The target is a RidA family protein from Actinomycetes: MSKTAVSTENAPKPPAKFSQAVRKGNLLQVAGQVAFDPATNEIVGDDVVGQTRQTFKNIEAVLAEAGSSLADAIMVRVYLTDTAHFAPFNEVYNELIGDAPHAARTTVYVGLPGELLVEIDVLCVVD

The starting binder is a nanobody, numbered sequentially along its chain: DVQLVESGGGLVQPGGSLRLSCAASGFIFSDYDMGWFRQAPGKEREFIGSISRKKGRTFYAVSEKGRFTISRDNSKNTLYLQMNSLRPEDTAVYYCAAAKGVFGFPAPIYWGQGTLVTVSS

Folding the sequences together gives this model.
């Protein structure tokens, strides 16, 4: 089975030779999304709450282009820049991730470029 | 009208130090990430490092190995590059850059005209 790239103008353009998401068979992997405005690539949100909302918008735009949604997610990887962001991130995450059964999740703390505070990638299994 | 003017370039001996400045005008300086690039003769323009708009977070290319320090003074609309332990291979035209996005990502970048640094062999 050959892999298929997913691309939409409703999510930020990748800065290098990678796709917004890749589908192969039943697997759909969304590349790490950050809080860029899709039209301008400017950072949206002055704090982790605002950036998480924009990051989810970008993820959902990519999933919609692939005919999928967060309901299909089995793994969510969260990359935060500061341990103080964990609680406010979780409030937004719990609001946006949807109903049970929930995806597995890993959260780690990393450096991100500029004033980006959060990055999220998602693995989905689709029919 | 975005303007970036580099200064402080010149001839310096190996092992010496030099401080470059970049005066910015025509935009709200504190709304832009700032960066330094250089271009040696016959080579592609290469990224040196950047400093974020408000929190001053810095990122440096690995090749610099701690010899260069980027700083900014938002009250003076000025970006700085402190270069220490200079080597002949640091000879290049040095460019100031400004971005409303993040360097390395698709977004408009505004460039200065460059200042020449020559490290004598």
């Amino acid at each position: 089975m050959s892999k298929t790239a997913v691309s939409t103008e409703n999510a930020p353009k990748p800065p290098a030779k990678f796709s917004q998401a890749v589908r192969k068979g039943n697997l759909l992997q969304v590349a790490g999304q950050v809080a860029f405005d899709p039209a301008t690539n400017e950072i949206v949100g002055d704090d982790v709450v605002g950036q998480t909302r924009q990051t989810f918008k970008n993820i959902e735009a990519v999933l919609a282009e692939a005919g999928s949604s967060l309901a299909d997610a089995i793994m969510v990887r969260v990359y935060l820049t500061d341990t103080a962001h964990f609680a406010p991130f979780n409030e937004v995450y719990n609001e946006l991730i949807g109903d049970a059964p929930h995806a597995a999740r890993t959260t780690v703390y990393v450096g991100l470029p500029g004033e980006l505070l959060v990055e999220i990638d998602v693995l989905c299994v689709v029919d | 009208d975005v303007q970036l003017v580099e200064s402080g370039g010149g001839l310096v001996q190996p092992g010496g130090s030099l401080r470059l400045s970049c005066a910015a005008s025509g935009f709200i300086f504190s709304d832009y990430d700032m960066g330094w690039f250089r271009q040696a003769p016959g080579k592609e323009r290469e990224f040196i490092g950047s400093i974020s708009r408000k929190k001053g977070r810095t990122f440096y290319a690995v090749s610099e190995k701690g010899r260069f320090t980027i700083s900014r003074d938002n009250s003076k609309n000025t970006l700085y590059l402190q270069m220490n332990s200079l080597r002949p291979e640091d000879t290049a035209v040095y460019y100031c850059a400004a971005a409303k996005g993040v360097f390395g990502f698709p977004a408009p970048i505004y460039w200065g005209q460059g200042t020449l640094v020559t490290v004598s062999s």

Every structure and effect on binding described here is computed, not measured.

Q: What's the predicted effect of the binder change G101E on binding?

A: Negative. G101, in the binder's CDR3 loop, only grazes target N41, and with glutamate there the complex can't be modelled confidently. Glycine may matter because it takes little room and allows unusual backbone angles.

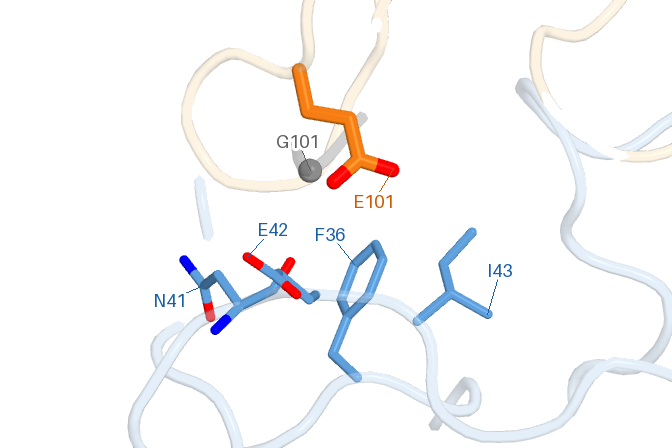
G101E near target F36, N41, E42 and I43, with the old residue in gray, the new in orange and the target's in blue. Each close-up shows one of several predicted models, with close polar atoms joined by dashes; only those that persist from model to model count as bonds in the text.

Q: Does V102L strengthen the binder's hold on the target?

A: No, predicted binding gets weaker. V102 in CDR3 nestles against target F36, I43, P113 and G114, while the mutant has no reliable placement. Leucine is also hydrophobic but reaches farther, so this patch probably selects for shape too.

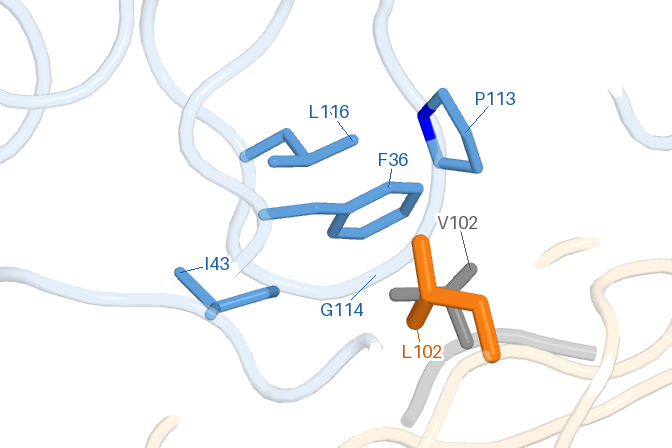
V102L among target F36, I43, P113, G114 and L116.

Q: Is R53Y/K54R something I'd regret ordering, binding-wise?

A: Probably; predicted binding gets worse. In the starting CDR2 loop, R53 brushes target E115 and K54 hydrogen-bonds to it through the backbone. The mutant's pose is uncertain, and this pair alone can't tell us which change is responsible.

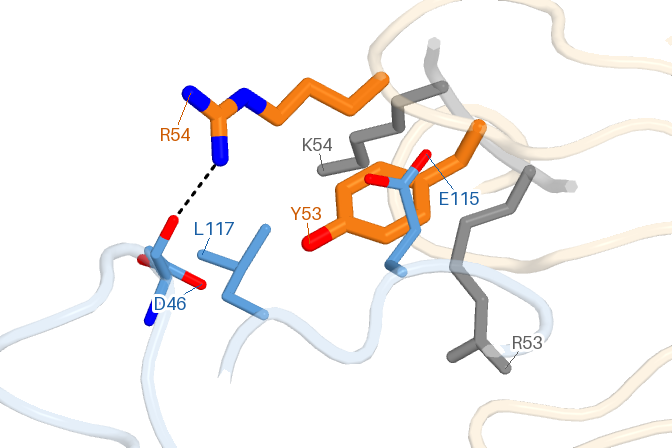
R53Y/K54R beside target D46, E115 and L117.

Q: Can you tell me whether S52G affects binding?

A: It doesn't appear to in the prediction, so the start remains the running best. Binder S52 rests on target G114 and E115 and hydrogen-bonds to the latter, which glycine hardly reaches. Binder K55 also loses its contacts with E115, but the backbone of binder R53 gains a hydrogen bond there, perhaps compensating.

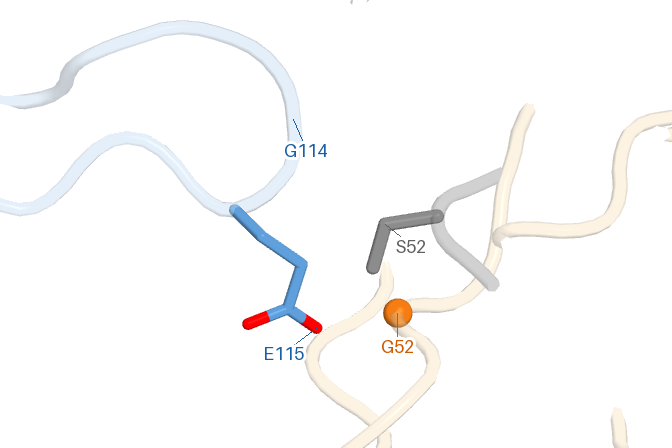
S52G next to target G114 and E115.

Q: I'm curious: does A107R leave the target bound more firmly than the running best does?

A: No, less firmly, as modelled. A107 in CDR3 makes only glancing contact with target T40, and the arginine version finds no convincing pose. A long, charged side chain may be hard to fit here.

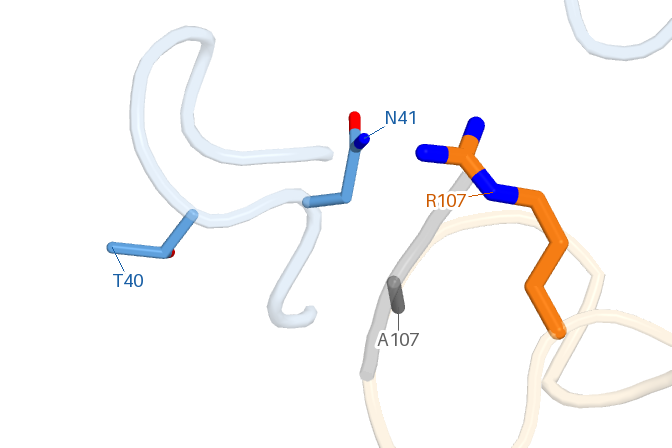
A107R overlaid on the earlier design's pose, with target T40 and N41.

Q: Quick sanity check on G104F: gain, loss, or wash?

A: A predicted loss. Binder G104 just skims target P15, and the mutant can't be placed with confidence. So faint a contact explains little, though a bulky ring could disturb the shape of CDR3.

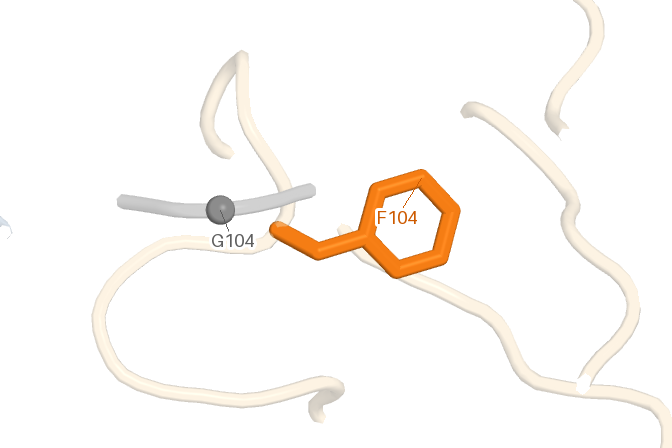
G104F overlaid on the earlier design's pose, with no target residue near enough to draw.

Q: What is G101R expected to do to binding?

A: Negative. The glycine's light touch on target N41 gives way to an uncertain pose. Both charges have now fared worse at binder position 101, which suggests that size or backbone freedom is the issue.

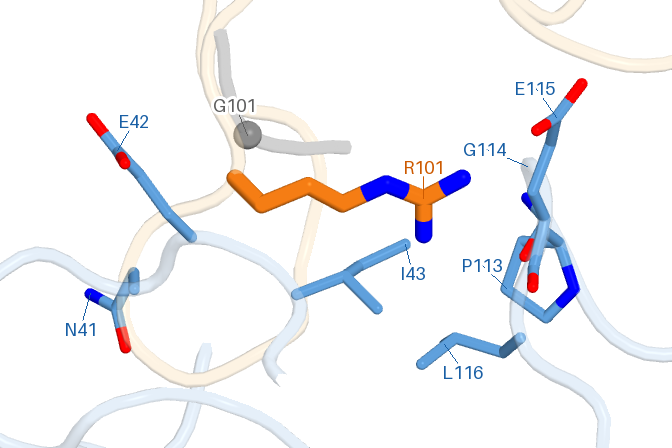
G101R overlaid on the earlier design's pose, with target N41 to I43 and P113 to L116.

Q: Does F105L tighten the binder's grip?

A: No, the computed grip weakens. The ring of binder F105 lies against target P15, F36 and P113, and no dependable pose emerges with leucine. Its shorter, branched side chain may cover that nonpolar surface poorly.

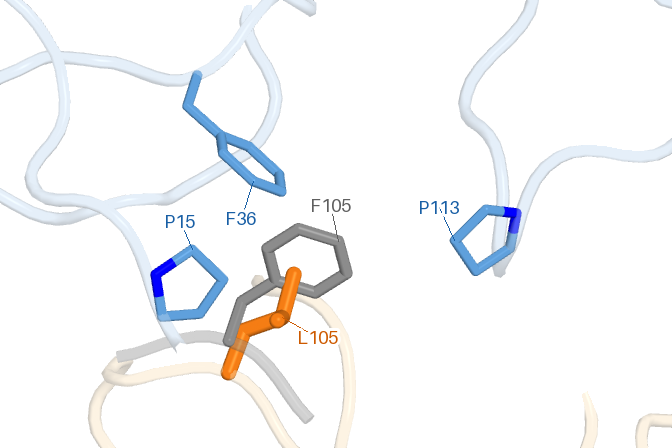
F105L with target P15, F36 and P113.

Q: Would I regret ordering A107V?

A: Not really; predicted binding is about the same, and the change isn't kept. Valine settles against target N41, but binder R57 loses a hydrogen bond to the target's L112 backbone, and binder V102 comes away from target I43. The gain and losses plausibly cancel.

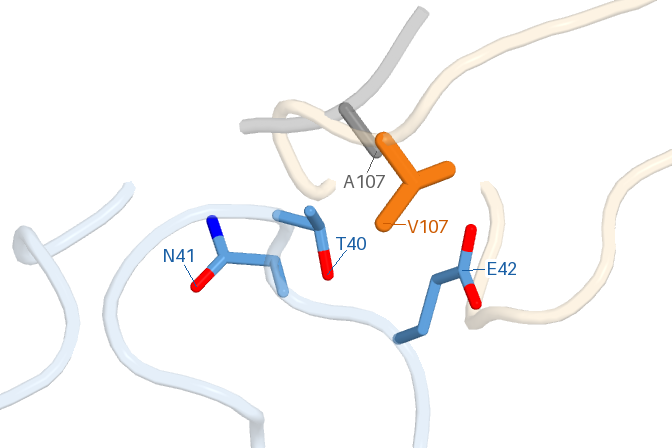
A107V alongside target T40, N41 and E42.

Q: Does P106A affect how the binder binds?

A: It seems to: predicted binding improves, and this mutant becomes the running best. Binder P106 leaned on target P15 and made a backbone hydrogen bond to target N41. Alanine sits against N41, and the backbone of binder F105 now supplies the hydrogen bond. Binder V102 also reaches target L116, while F105 leaves target P113. Removing proline's rigid ring may let CDR3 settle more comfortably.

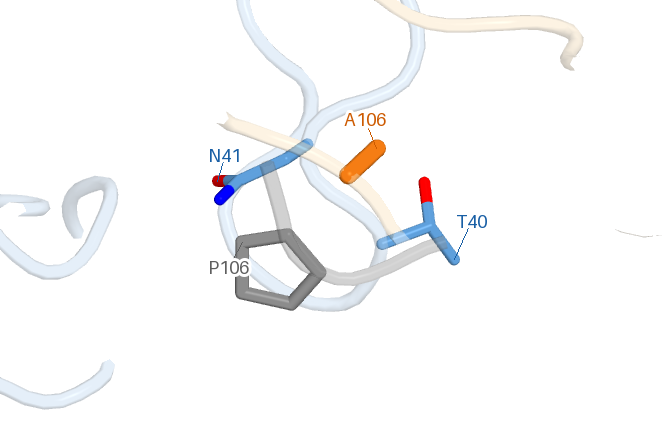
P106A near target T40 and N41, with the old binder overlaid on the new pose.

Q: With P106A in place, I'd value your insight: does G104E leave the target bound more firmly?

A: No, less firmly, by prediction. Glutamate trades glycine's faint contact with target P15 for a faint one with target P113. Since phenylalanine also fared worse, the loop may depend on glycine here.

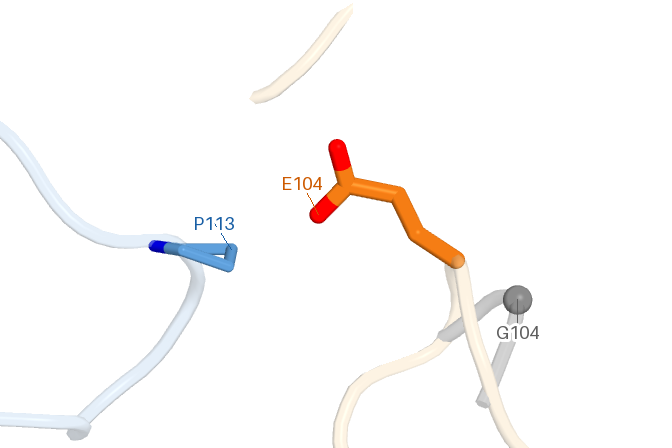
G104E beside target P113.

Q: A quick check on R53K: gain, loss, or wash?

A: A computed loss. In the running best, binder R53 lies against target E115 and hydrogen-bonds to it through the backbone. Lysine keeps the charge yet yields no trustworthy pose, so positive charge alone seems insufficient.

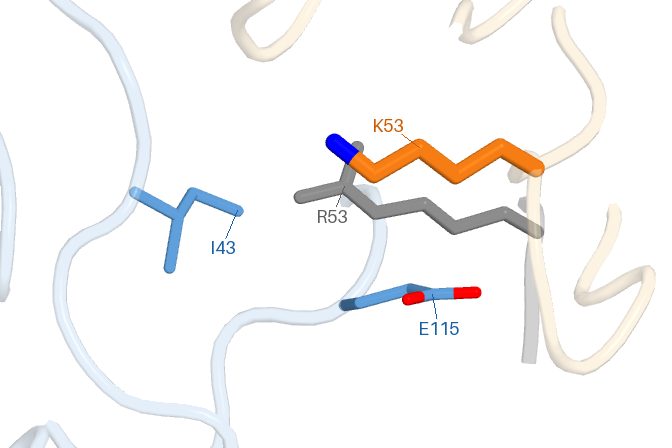
R53K with target I43 and E115.

Q: What's the modelled effect of R53Y without K54R?

A: Negative. Tyrosine still presses on target E115, but the backbone hydrogen bond is gone. Taken with the lysine result, this suggests that arginine's particular shape helps position CDR2.

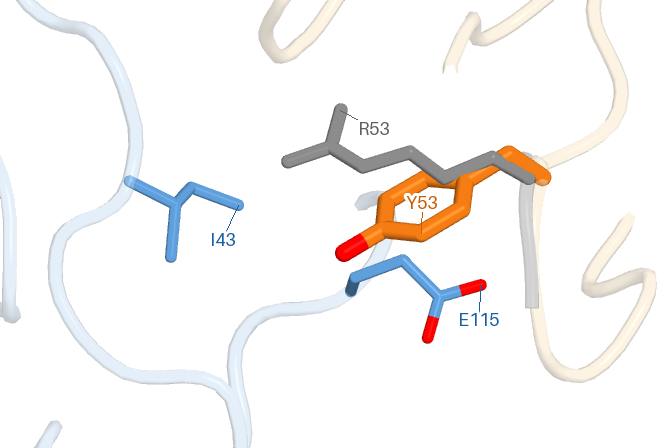
R53Y with target I43 and E115.

Q: Does S52V strengthen the hold on the target?

A: No, predicted binding gets far weaker. Binder S52 fits closely against target G114 and E115, and with valine the pose becomes unreliable. Glycine also lacks serine's hydroxyl and was tolerated in the starting design, so branched bulk is the likelier problem.

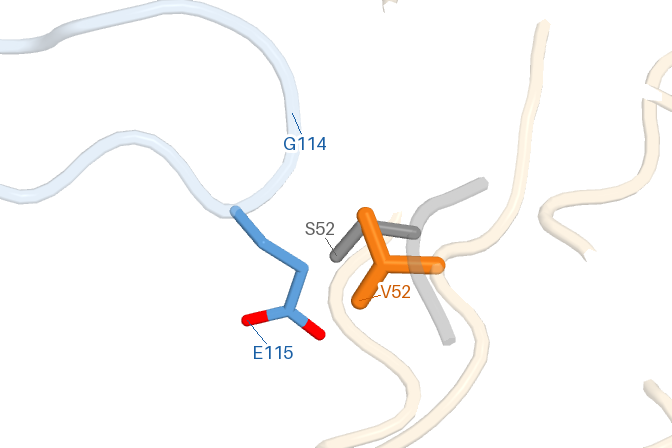
S52V next to target G114 and E115.

Q: Is K100H/I109Y an order I'd regret?

A: Probably; computed binding gets much worse. Binder K100 lies along target E42, which binder I109 scarcely meets, and the mutant has no clear placement. Losing a positive charge beside that glutamate could hurt, but neither change is tested alone.

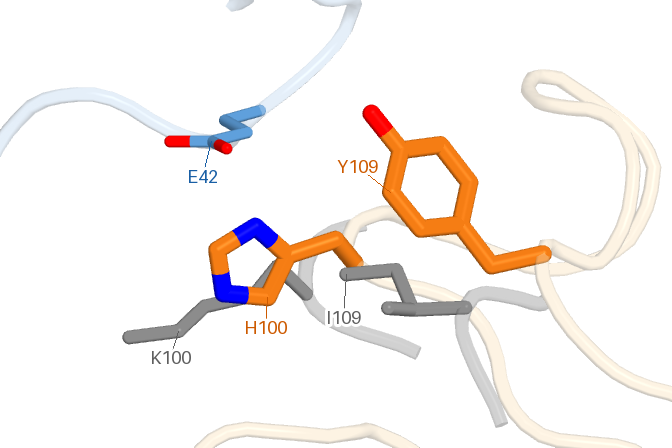
K100H/I109Y around target E42.

Q: Tell me, does K55R affect binding?

A: It seems to: predicted binding improves greatly, and K55R joins P106A in the running best. Arginine keeps lysine's packing and backbone hydrogen bond with target E115, then adds a salt bridge to it and a contact with target L117. Binder K54 stops resting on E115. Arginine's broad, flat charged group probably reaches the carboxylate in a geometry that lysine doesn't manage.

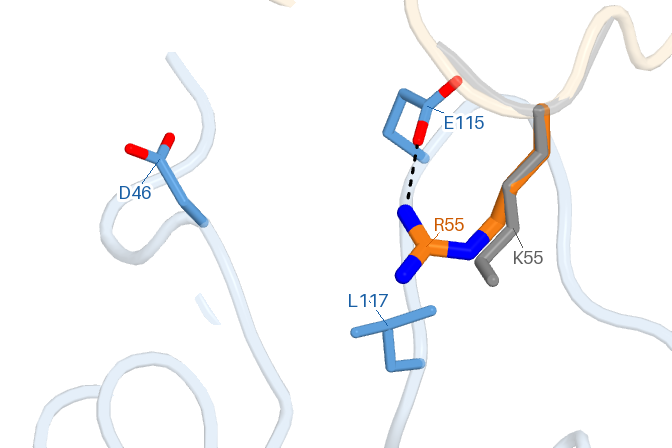
K55R among target D46, E115 and L117.

Q: I'm curious about F105M/A106G: is the target held more firmly than by the running best?

A: Yes, more firmly in the prediction, and both changes carry forward. Methionine preserves phenylalanine's contacts with target P15 and F36 and the backbone hydrogen bond to target N41. Glycine gives up alanine's packing on N41, while binder A107 and P108 gain contact with target E42. A more pliable loop may explain this, though neither change can be credited separately.

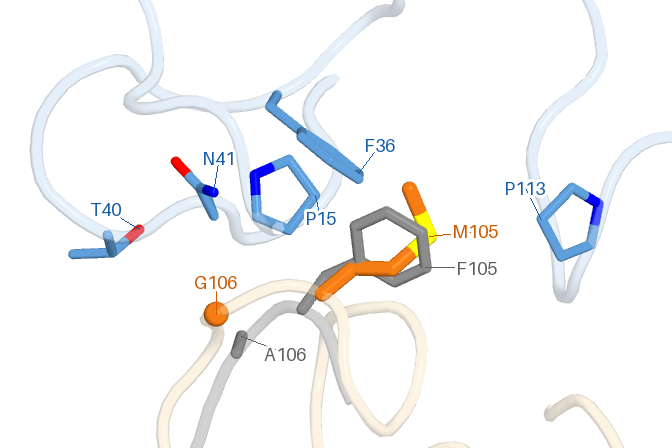
F105M/A106G with target P15, F36, T40, N41 and P113.

Q: Sanity check on P108Y: gain, loss, or wash?

A: A large predicted loss. Binder P108 sits against target T40 and E42, and the tyrosine mutant can't be posed reliably. Proline may brace this end of CDR3, or tyrosine may simply be too big.

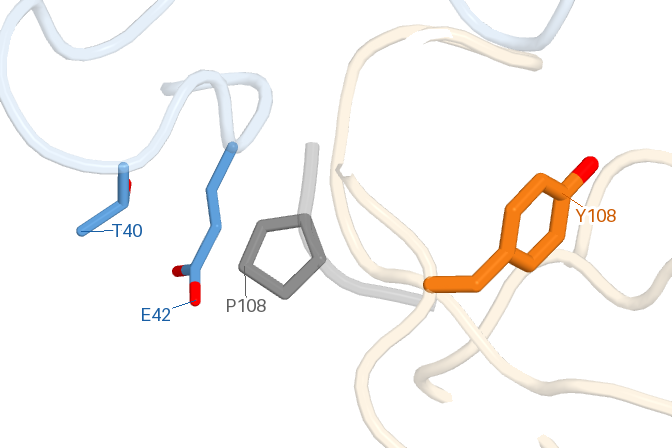
P108Y beside target T40 and E42.

The best design overall carries K55R/F105M/P106G relative to the start, has a confidently modelled interface and is predicted to bind far better: DVQLVESGGGLVQPGGSLRLSCAASGFIFSDYDMGWFRQAPGKEREFIGSISRKRGRTFYAVSEKGRFTISRDNSKNTLYLQMNSLRPEDTAVYYCAAAKGVFGMGAPIYWGQGTLVTVSS

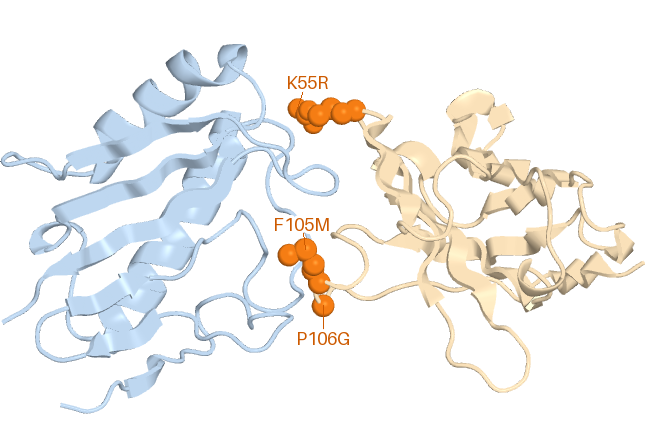
The whole final complex, with the target in pale blue, the binder in pale orange and the changes K55R/F105M/P106G as orange spheres.

The predictions favor a binder that surrounds target E115 with CDR2. That means a small residue at binder position 52, arginine at 53 and, above all, arginine at 55 for the salt bridge, with the backbone of residues 53 to 55 supplying hydrogen bonds. In the final model, binder K54 and R55 also bond to the backbone of target D46. Binder R57, never varied, bonds to target T81 and the backbone of target G114 and L116.

In CDR3, they favor hydrophobic side chains of the proper shape: valine at 102 against target F36, P113 and L116, and methionine at 105, paired with glycine at 106, against target P15 and F36. Phenylalanine covers those same two residues, and alanine at 106 also outranks proline. Binder K100, a compact residue at 107 and P108 line target E42.

They disfavor replacing the binder's glycines at 101 and 104 with large side chains, or putting valine at 52, arginine at 107 or tyrosine at 53 or 108, and the pair K100H/I109Y fares badly too. Even the conservative-looking V102L, F105L and R53K weaken predicted binding, so this target appears to care about a side chain's shape as well as its chemical class.